# Side-chain replacements in a minibinder against a 2OG-Fe(II) oxygenase

The target, a 2OG-Fe(II) oxygenase from Pseudomonadota or possibly one domain of it, had this sequence: MSTPAPHVVPLFATPFGVVSLPEAQTLNPALAALFAERATAQWRDPLAPQGALTFRSRADLSDWPEEPVRQAISGILAGVGSVAASINDLGAEQFAALRMQARAWFTIVRSDGCVPPASYPNTSWLAVYCVTAPAPAKARFDSGVLRMHESRPGPMFQDATHSGIRVPYRPGHYAWRPVPGQMAVFPAAITHEIAMVRAAGALVIVTARVRFVASDHQAWMPPW

The starting binder was a 64-residue miniprotein: SPLSFVISSASEDDDEFGGRLLKVLKFKTPDSKFAKAFKKILSEYFKDDYEFEVRKNRLYILRR

Folding the sequences together gives this model.
């Protein structure tokens, strides 16, 4: 009799979900038009890095009254909820005792622009929803991708097997190409960036920081 | 996971809601427990924007 194969499981696995909004074909043009109109100093995050090639709005998008924004935020919160529920042992009654809190902003990344690395340790979930994607840059396969970086220390030495390590065990980083109408949902403490856009057109995304809090615990919440 | 849901287009059910339907969350489980839980969570967030209705394992999000 042969010995059974080893039972190999990933420990400390990082959840990463992709969720589609089916109404994107009508929703995204309305969002793109509104964001282009409001890519001005009045709506800019005053703390964002000052690049002519990247516009980041104030983080109050979830409070905007415009219907396309309300639809987008409702879809994004539903998407985060789906991912959170899929990896959590809480039952329906336990979930019903929670509230969602969110801060959201839009970003326009023009050609040769990027979004520098960021993380949000006071937030459980990040969602990145794609409104518009630039044309694919075939020669630059990393153009405009969402890059997420592993937080654990890497080894000093990478042995001869390192290049063969497959997903989900591969260390380093993971890249996801934004697709209009899709969002990526992952832990907000993960360091992430948008690689330089090397094609014509712009990348337009909505980023949302989302957390679940107990509805009966109002005395103290961590800052955003 | 049996606890997750899919966001679906409104086109199939829009006649029943008089054209007010925005989107449907279709939960994998056959009961209504998670649809009701997420009705509570999302309606608190969108209390002034949308109406929410649960039927079986589906949560309907409606224009007012």
């Amino acid at each position: 009799m042969s010995t059974p194969a080893p039972h190999v499981v990933p420990l400390f696995a990082t959840p990463f979900g992709v969720v589609s909004l089916p109404e994107a074909q009508t929703l995204n043009p309305a969002l793109a038009a509104l964001f282009a109109e409001r890519a001005t100093a009045q709506w800019r995050d005053p703390l964002a890095p000052q690049g002519a090639l990247t516009f980041r709005s104030r983080a109050d998008l979830s409070d905007w009254p415009e219907e396309p924004v309300r639809q987008a935020i409702s879809g994004i919160l539903a998407g985060v909820g789906s991912v959170a529920a899929s990896i959590n042992d809480l039952g329906a009654e336990q979930f019903a005792a929670l509230r969602m809190q969110a801060r959201a902003w839009f970003t326009i990344v023009r050609s040769d622009g990027c979004v520098p690395p960021a993380s949000y340790p006071n937030t459980s979930w990040l969602a990145v929803y794609c409104v518009t994607a630039p044309a694919p840059a075939k020669a630059r396969f990393d153009s405009g991708v969402l890059r997420m970086h592993e937080s654990r220390p890497g080894p000093m030495f990478q042995d001869a097997t390192h290049s063969g390590i497959r997903v989900p065990y591969r260390p380093g980083h993971y890249a996801w190409r934004p697709v209009p109408g899709q969002m990526a949902v992952f832990p907000a403490a993960i360091t992430h960036e948008i690689a330089m856009v090397r094609a014509a057109g712009a990348l337009v995304i909505v980023t949302a920081r989302v957390r679940f809090v107990a509805s009966d615990h109002q005395a103290w919440m961590p800052p955003w | 996971s049996p606890l997750s849901f899919v966001i679906s287009s409104a086109s199939e059910d829009d006649d029943e809601f008089g054209g007010r339907l925005l989107k449907v969350l279709k939960f994998k489980t056959p009961d209504s427990k998670f649809a009701k839980a997420f009705k509570k969570i999302l309606s608190e967030y969108f209390k002034d924007d949308y109406e929410f209705e649960v039927r079986k394992n589906r949560l309907y999000i409606l224009r007012r």

The site centred on the target helix running from Arg70 to Ser86, whose small residues, including Ala78, Gly81 and Ala85, left room for binder side chains. Beside it lay a nonpolar patch formed by target Ala92, Phe95, Ala96 and Met100. The binder covered this surface with two strands and its second helix, and formed salt bridges to target Glu23 and Arg70.

All structures and outcomes described here were computed, and none was measured. Each variant was compared with its parent, the best design up to that point, and all replacements were in the binder.

## 1. Position 49

The first replacement was aspartate 49 to glutamate, in a loop where Asp49 formed the salt bridge with target Arg70. Computed binding went down sharply, and the starting design remained the parent. The variant could not be placed reliably on the target. Since the charge was preserved and only one methylene added, the contacts offered no explanation.

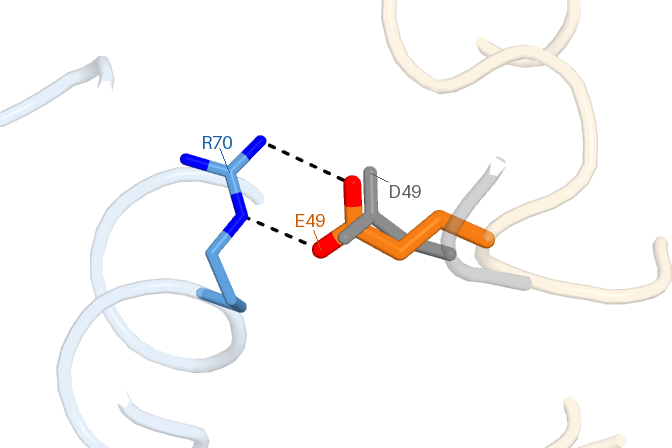
Aspartate 49 to glutamate beside target Arg70, with the old side chain in gray, the new in orange and the target in blue. Here and below, any dashes link polar atoms that lie close in one sampled model; a bond that most other predictions lack is treated as absent in the text.

## 2. Positions 5 and 25

Phenylalanine 5 to tyrosine was combined with leucine 25 to glutamine. Both strand residues had touched target Ala78, and Phe5 also covered Gly81 and Ser82. The predicted effect was strongly negative, and neither was kept. No dependable binding geometry emerged. Adding polar groups over a largely nonpolar surface may have been costly, although the two effects could not be separated.

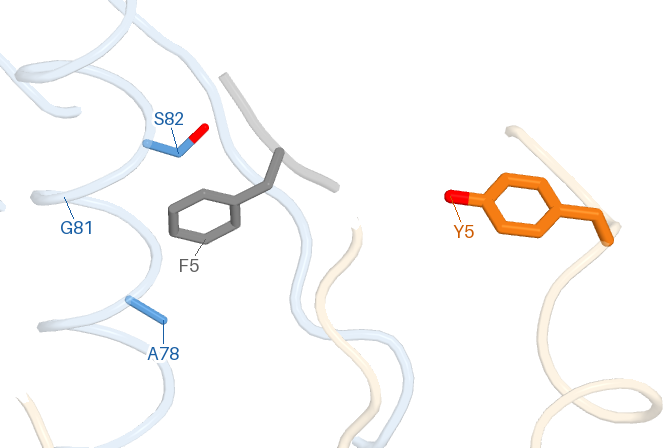
Phenylalanine 5 to tyrosine near target Ala78, Gly81 and Ser82, with the variant superposed on the earlier pose.

## 3. Position 34

In the second helix, Phe34 rested against target Gly91, Ala92 and Phe95. The replacement of phenylalanine 34 to tyrosine was predicted to strengthen binding, and this variant became the parent. Tyr34 touched only Ala92, which binder Lys33 now reached too. The contacts did not readily account for the gain, though a hydroxyl may suit the edge of a nonpolar patch, where water is accessible.

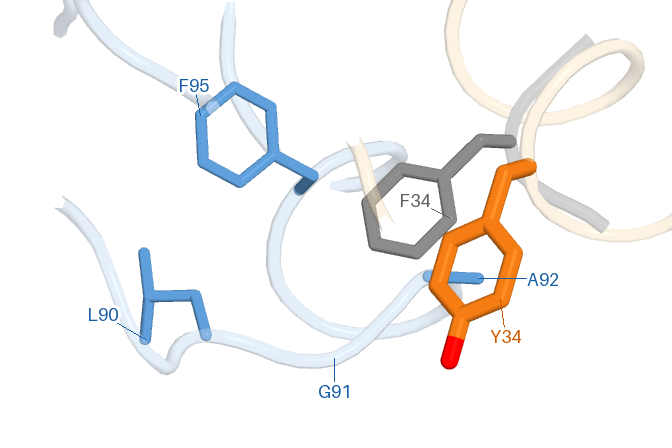
Phenylalanine 34 to tyrosine, with target Leu90, Gly91, Ala92 and Phe95.

## 4. Positions 50 and 63

Two loop replacements followed, tyrosine 50 to glutamate and arginine 63 to tyrosine. Tyr50 had lain against target Arg70, Gln71 and Ser74, with hydrogen bonds to Glu67 and the Gln71 backbone, while Arg63 only grazed Gln71. The variant scored far below the parent and was discarded. Its position on the target was uncertain. Losing the ring and placing a negative charge near Glu67 was a plausible cause, but position 63 could also have contributed.

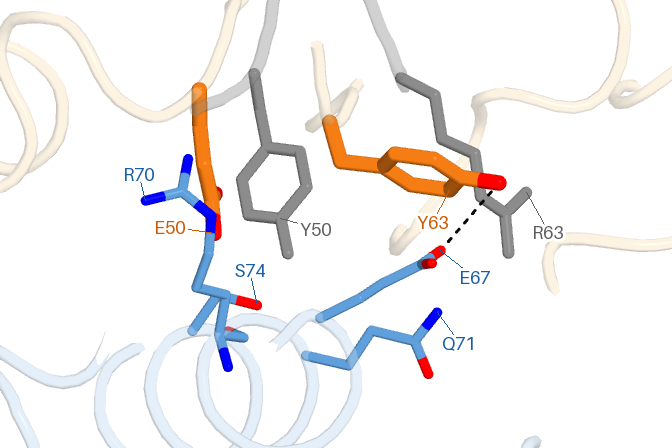
Tyrosine 50 to glutamate and arginine 63 to tyrosine, with target Glu67, Arg70, Gln71 and Ser74.

## 5. Position 22

The next replacement, leucine 22 to methionine, altered a second-strand residue that leaned on target Gln71. Predicted binding was greatly reduced, so Leu22 stayed. Met22 made no lasting contact and the binder shifted: its Leu25 reached target Leu21 and Gln71, while its Ser1 lost hold of Ala85, Ser86 and Asn88. The branched leucine may have helped to set the strand's position.

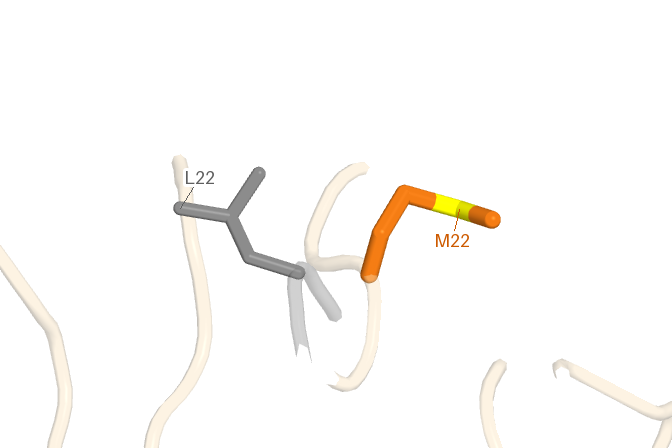
Leucine 22 to methionine, with the old binder superposed on the new pose and no target residue near enough to draw.

## 6. Position 23

Binder Lys23 formed a salt bridge with target Glu23 and a hydrogen bond with Ser74. With lysine 23 to tyrosine, computed binding went up, and the variant became the parent. The ring settled against target Pro22, Ser74 and Gly75, and the new residue hydrogen-bonded to the Gln71 backbone. A flat side chain over these small residues apparently outweighed the lost ion pair.

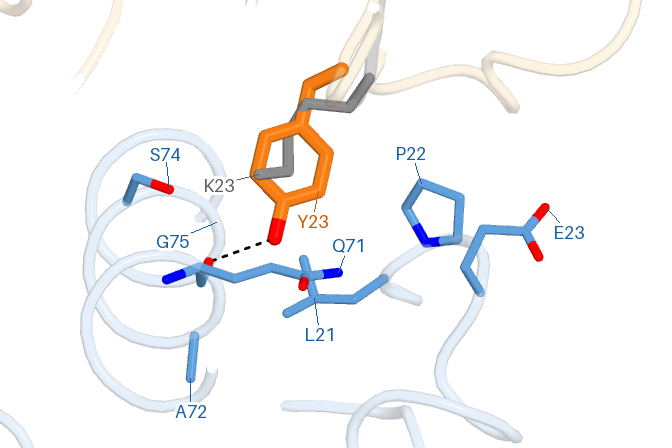
Lysine 23 to tyrosine among target Pro22, Glu23, Gln71, Ser74 and Gly75.

## 7. Positions 23 and 34

This variant paired tyrosine 23 to valine with tyrosine 34 to phenylalanine. Tyr23 had contacted target Pro22, Gln71, Ser74 and Gly75, and Tyr34 had touched Ala92. The pair was predicted to weaken binding severely, and both tyrosines were retained. No credible complex was obtained. Phe34 had been compatible with the starting complex, so suspicion fell mainly on the short valine, although it was not tested alone.

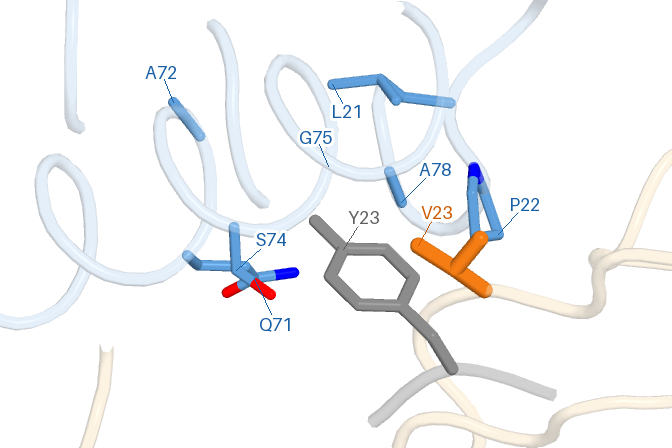
Tyrosine 23 to valine near target Pro22, Gln71, Ser74 and Gly75.

## 8. Positions 15 and 49

Aspartate 15 to lysine was made together with aspartate 49 to glutamate. Asp15, in the first helix, had no stable target contact, whereas Asp49 paired with target Arg70. The variant scored above the parent, and both replacements were carried forward. Glu49 kept the salt bridge and also lay against Arg70, while binder Phe46 and Tyr50 lost packing there. Lys15 stayed off the interface. Given variant 1, the effect of Glu49 seemed to depend on Lys15, the two new tyrosines, or both.

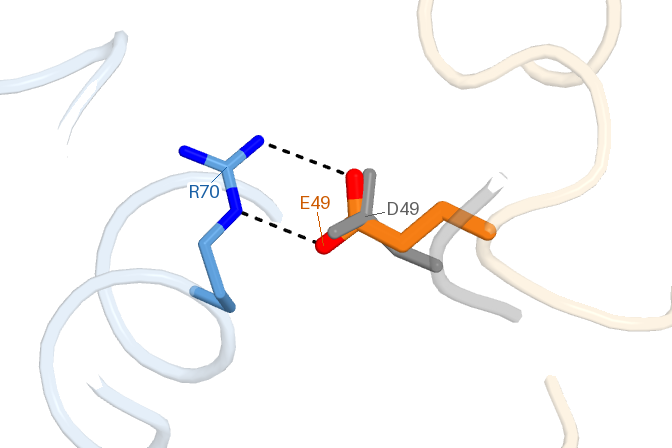
Aspartate 49 to glutamate next to target Arg70.

## 9. Position 44

Glu44, in the second helix, only brushed target Arg99. After glutamate 44 to aspartate, predicted binding was essentially unchanged, and the parent stood. The shorter side chain made no persistent contact, suggesting that the original one had mattered little.

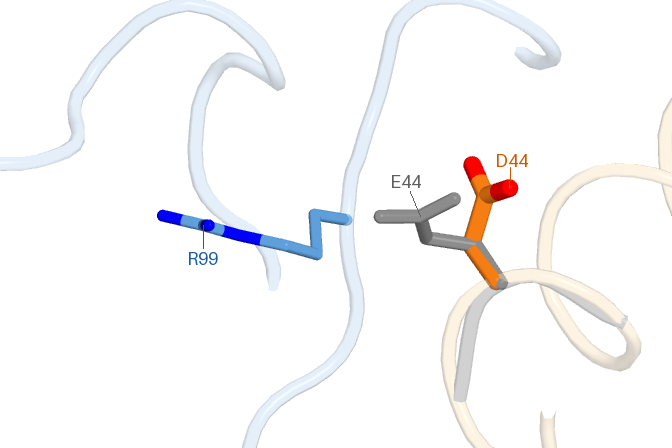
Glutamate 44 to aspartate near target Arg99.

## 10. Positions 44 and 56

Glutamate 44 to aspartate was then joined by lysine 56 to glycine. Glu44 had marginal contact with target Arg99, and the loop residue Lys56 had no regular target partner. The variant scored about level with the parent and was not adopted. Asp44 skimmed Arg99 and Gly56 remained off the interface, consistent with both positions being peripheral.

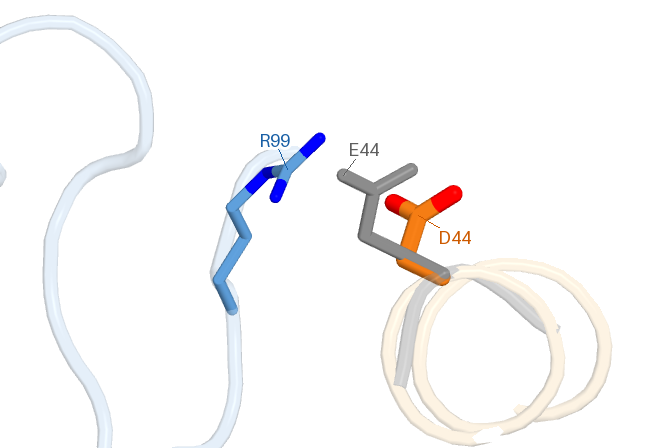
Glutamate 44 to aspartate, shown with target Arg99.

## 11. Position 5

Phenylalanine 5 to methionine changed the residue spanning target Ala78, Gly81 and Ser82. The predicted effect was negative, and Phe5 was kept. Met5 preserved the contacts with Gly81 and Ser82, including a backbone hydrogen bond to the latter, but lost Ala78. Binder Ser1 and Leu3 also lost contacts, though Tyr34 and Phe38 gained some. A flexible chain probably covered this shallow surface less well than a ring.

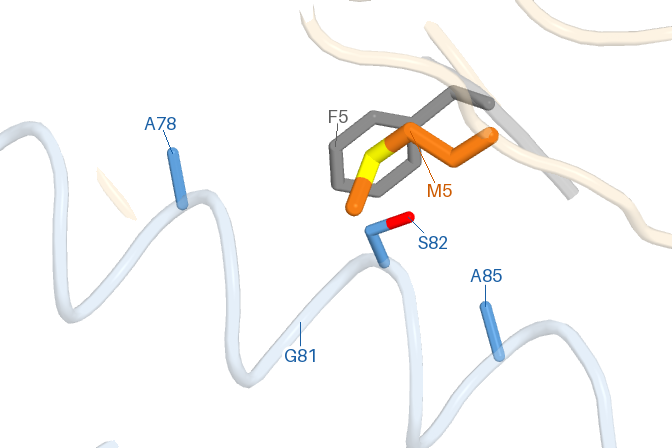
Phenylalanine 5 to methionine over target Ala78, Gly81, Ser82 and Ala85.

## 12. Positions 23 and 25

Tyrosine 23 to arginine accompanied leucine 25 to isoleucine. Tyr23 had covered target Pro22, Ser74 and Gly75, and Leu25 had met Ala78. Computed binding went down steeply, leaving the parent in place. Arg23 regained the salt bridge to target Glu23 and hydrogen-bonded to Ser74 and the Gln71 backbone, but lacked the ring's packing. Ile25 hardly reached Ala78, and binder Phe5 lost its backbone hydrogen bond. The polar gains evidently did not offset these losses, which could not be assigned to one replacement.

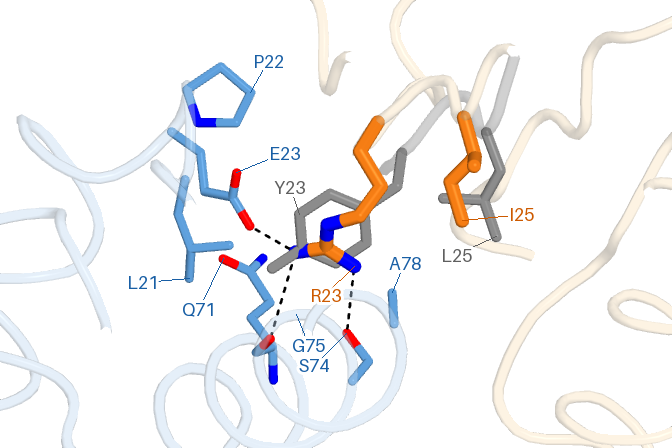
Tyrosine 23 to arginine and leucine 25 to isoleucine, with target Pro22, Glu23, Gln71, Ser74, Gly75 and Ala78.

## 13. Position 37

In the second helix, Ala37 faced target Ala92 and Ala96. Alanine 37 to serine was predicted to weaken binding and was dropped. Ser37 kept both contacts and added a hydrogen bond to the Ala92 backbone. That bond may not have repaid the cost of removing water from a hydroxyl in a nonpolar setting.

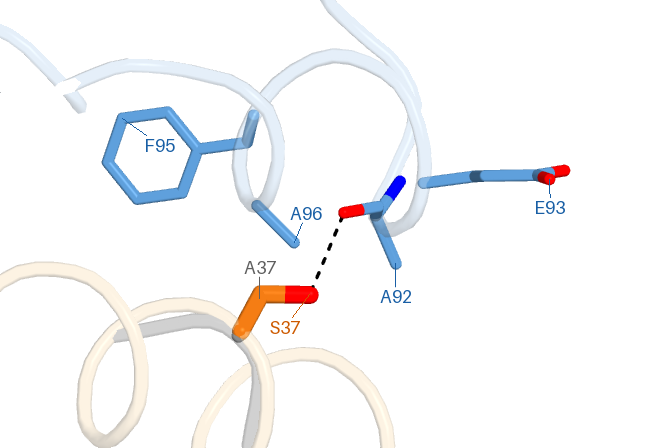
Alanine 37 to serine beside target Ala92, Glu93, Phe95 and Ala96.

## 14. Positions 10 and 44

Alanine 10 to proline was combined with glutamate 44 to aspartate. Ala10 sat in a loop without consistent target contact, and Glu44 lightly touched target Arg99. Predicted binding was improved, and the variant became the parent. The contacts at both positions stayed as they were, but binder Ile7 gained target Val19 while binder Phe46 lost Ile73. Since Asp44 alone had been neutral, the gain probably involved Pro10, perhaps through stiffening of the loop.

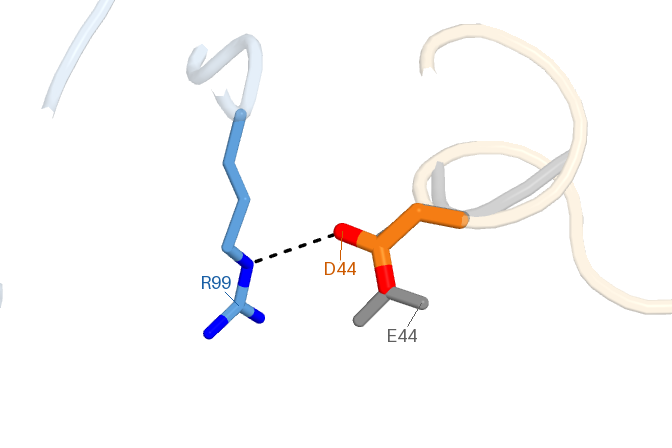
Glutamate 44 to aspartate alongside target Arg99.

## 15. Positions 4 and 37

Serine 4 to glutamate was paired with alanine 37 to leucine. Ser4 had grazed target Ala85 and Ser86, and Ala37 fitted against Ala92, Phe95 and Ala96. The variant scored below the parent and was set aside. Glu4 met Ser86, Leu37 traded Phe95 for Glu93, and contacts along the binder's N-terminus were rearranged. Leucine may have been too bulky for this close approach, though Glu4 could share responsibility.

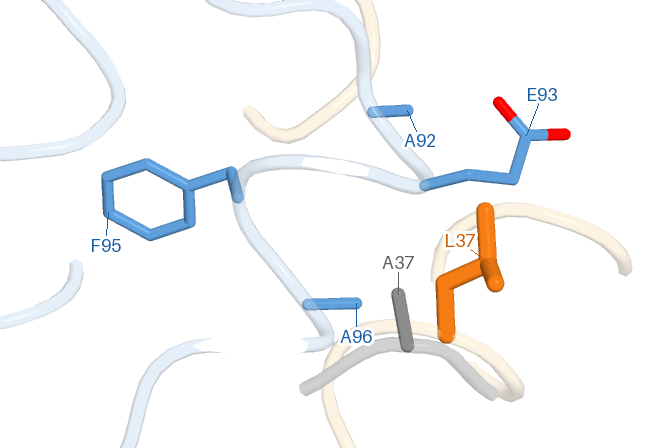
Alanine 37 to leucine against target Ala92, Glu93, Phe95 and Ala96.

## 16. Position 23

Tyrosine 23 to methionine replaced the residue touching target Pro22, Gln71, Ser74 and Gly75. Computed binding went down, and Tyr23 was retained. Met23 reached only Ser74 and Gly75 and made no hydrogen bond to Gln71. Hydrophobicity alone thus appeared insufficient without tyrosine's breadth and hydrogen bonding.

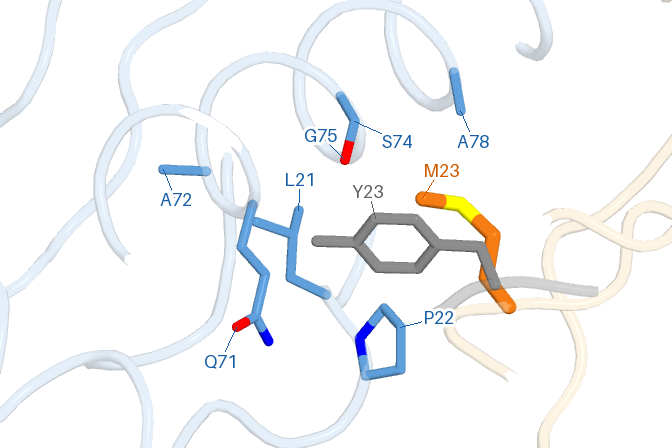
Tyrosine 23 to methionine near target Pro22, Gln71, Ser74 and Gly75.

## The best design and what the target favors

Variant 14 was the best overall, carrying Pro10, Lys15, Tyr23, Tyr34, Asp44 and Glu49. Its interface was modelled with confidence, and its predicted binding far exceeded that of the starting design.

Its sequence was: SPLSFVISSPSEDDKEFGGRLLYVLKFKTPDSKYAKAFKKILSDYFKDEYEFEVRKNRLYILRR

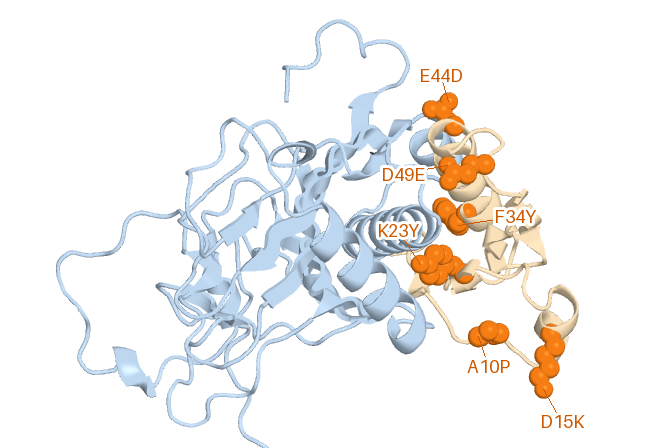
The final complex, with the target in pale blue, the binder in pale orange and side chains differing from the start as orange spheres.

The predictions favored rings over the small residues of the target helix: binder Phe5 over Gly81 and Ser82, and Tyr23 over Pro22, Ser74 and Gly75. They favored leucine at binder position 22 and, less certainly, Leu25 and Tyr50, which were changed only in pairs. Against the patch around target Ala92, they preferred tyrosine at 34 and a small nonpolar alanine at 37. Binder Leu3, Ile7, Phe38, Ile41, Tyr45 and Phe46 supplied further packing but were never varied. An acid at 49 paired with target Arg70, with its preferred length apparently depending on the rest of the binder, while position 44 accepted either acid.

The changes to avoid, by these predictions, were methionine in place of the rings at 5 and 23 or the leucine at 22, a polar or probably a bulky residue at 37, and giving up close packing for an extra salt bridge or hydrogen bond.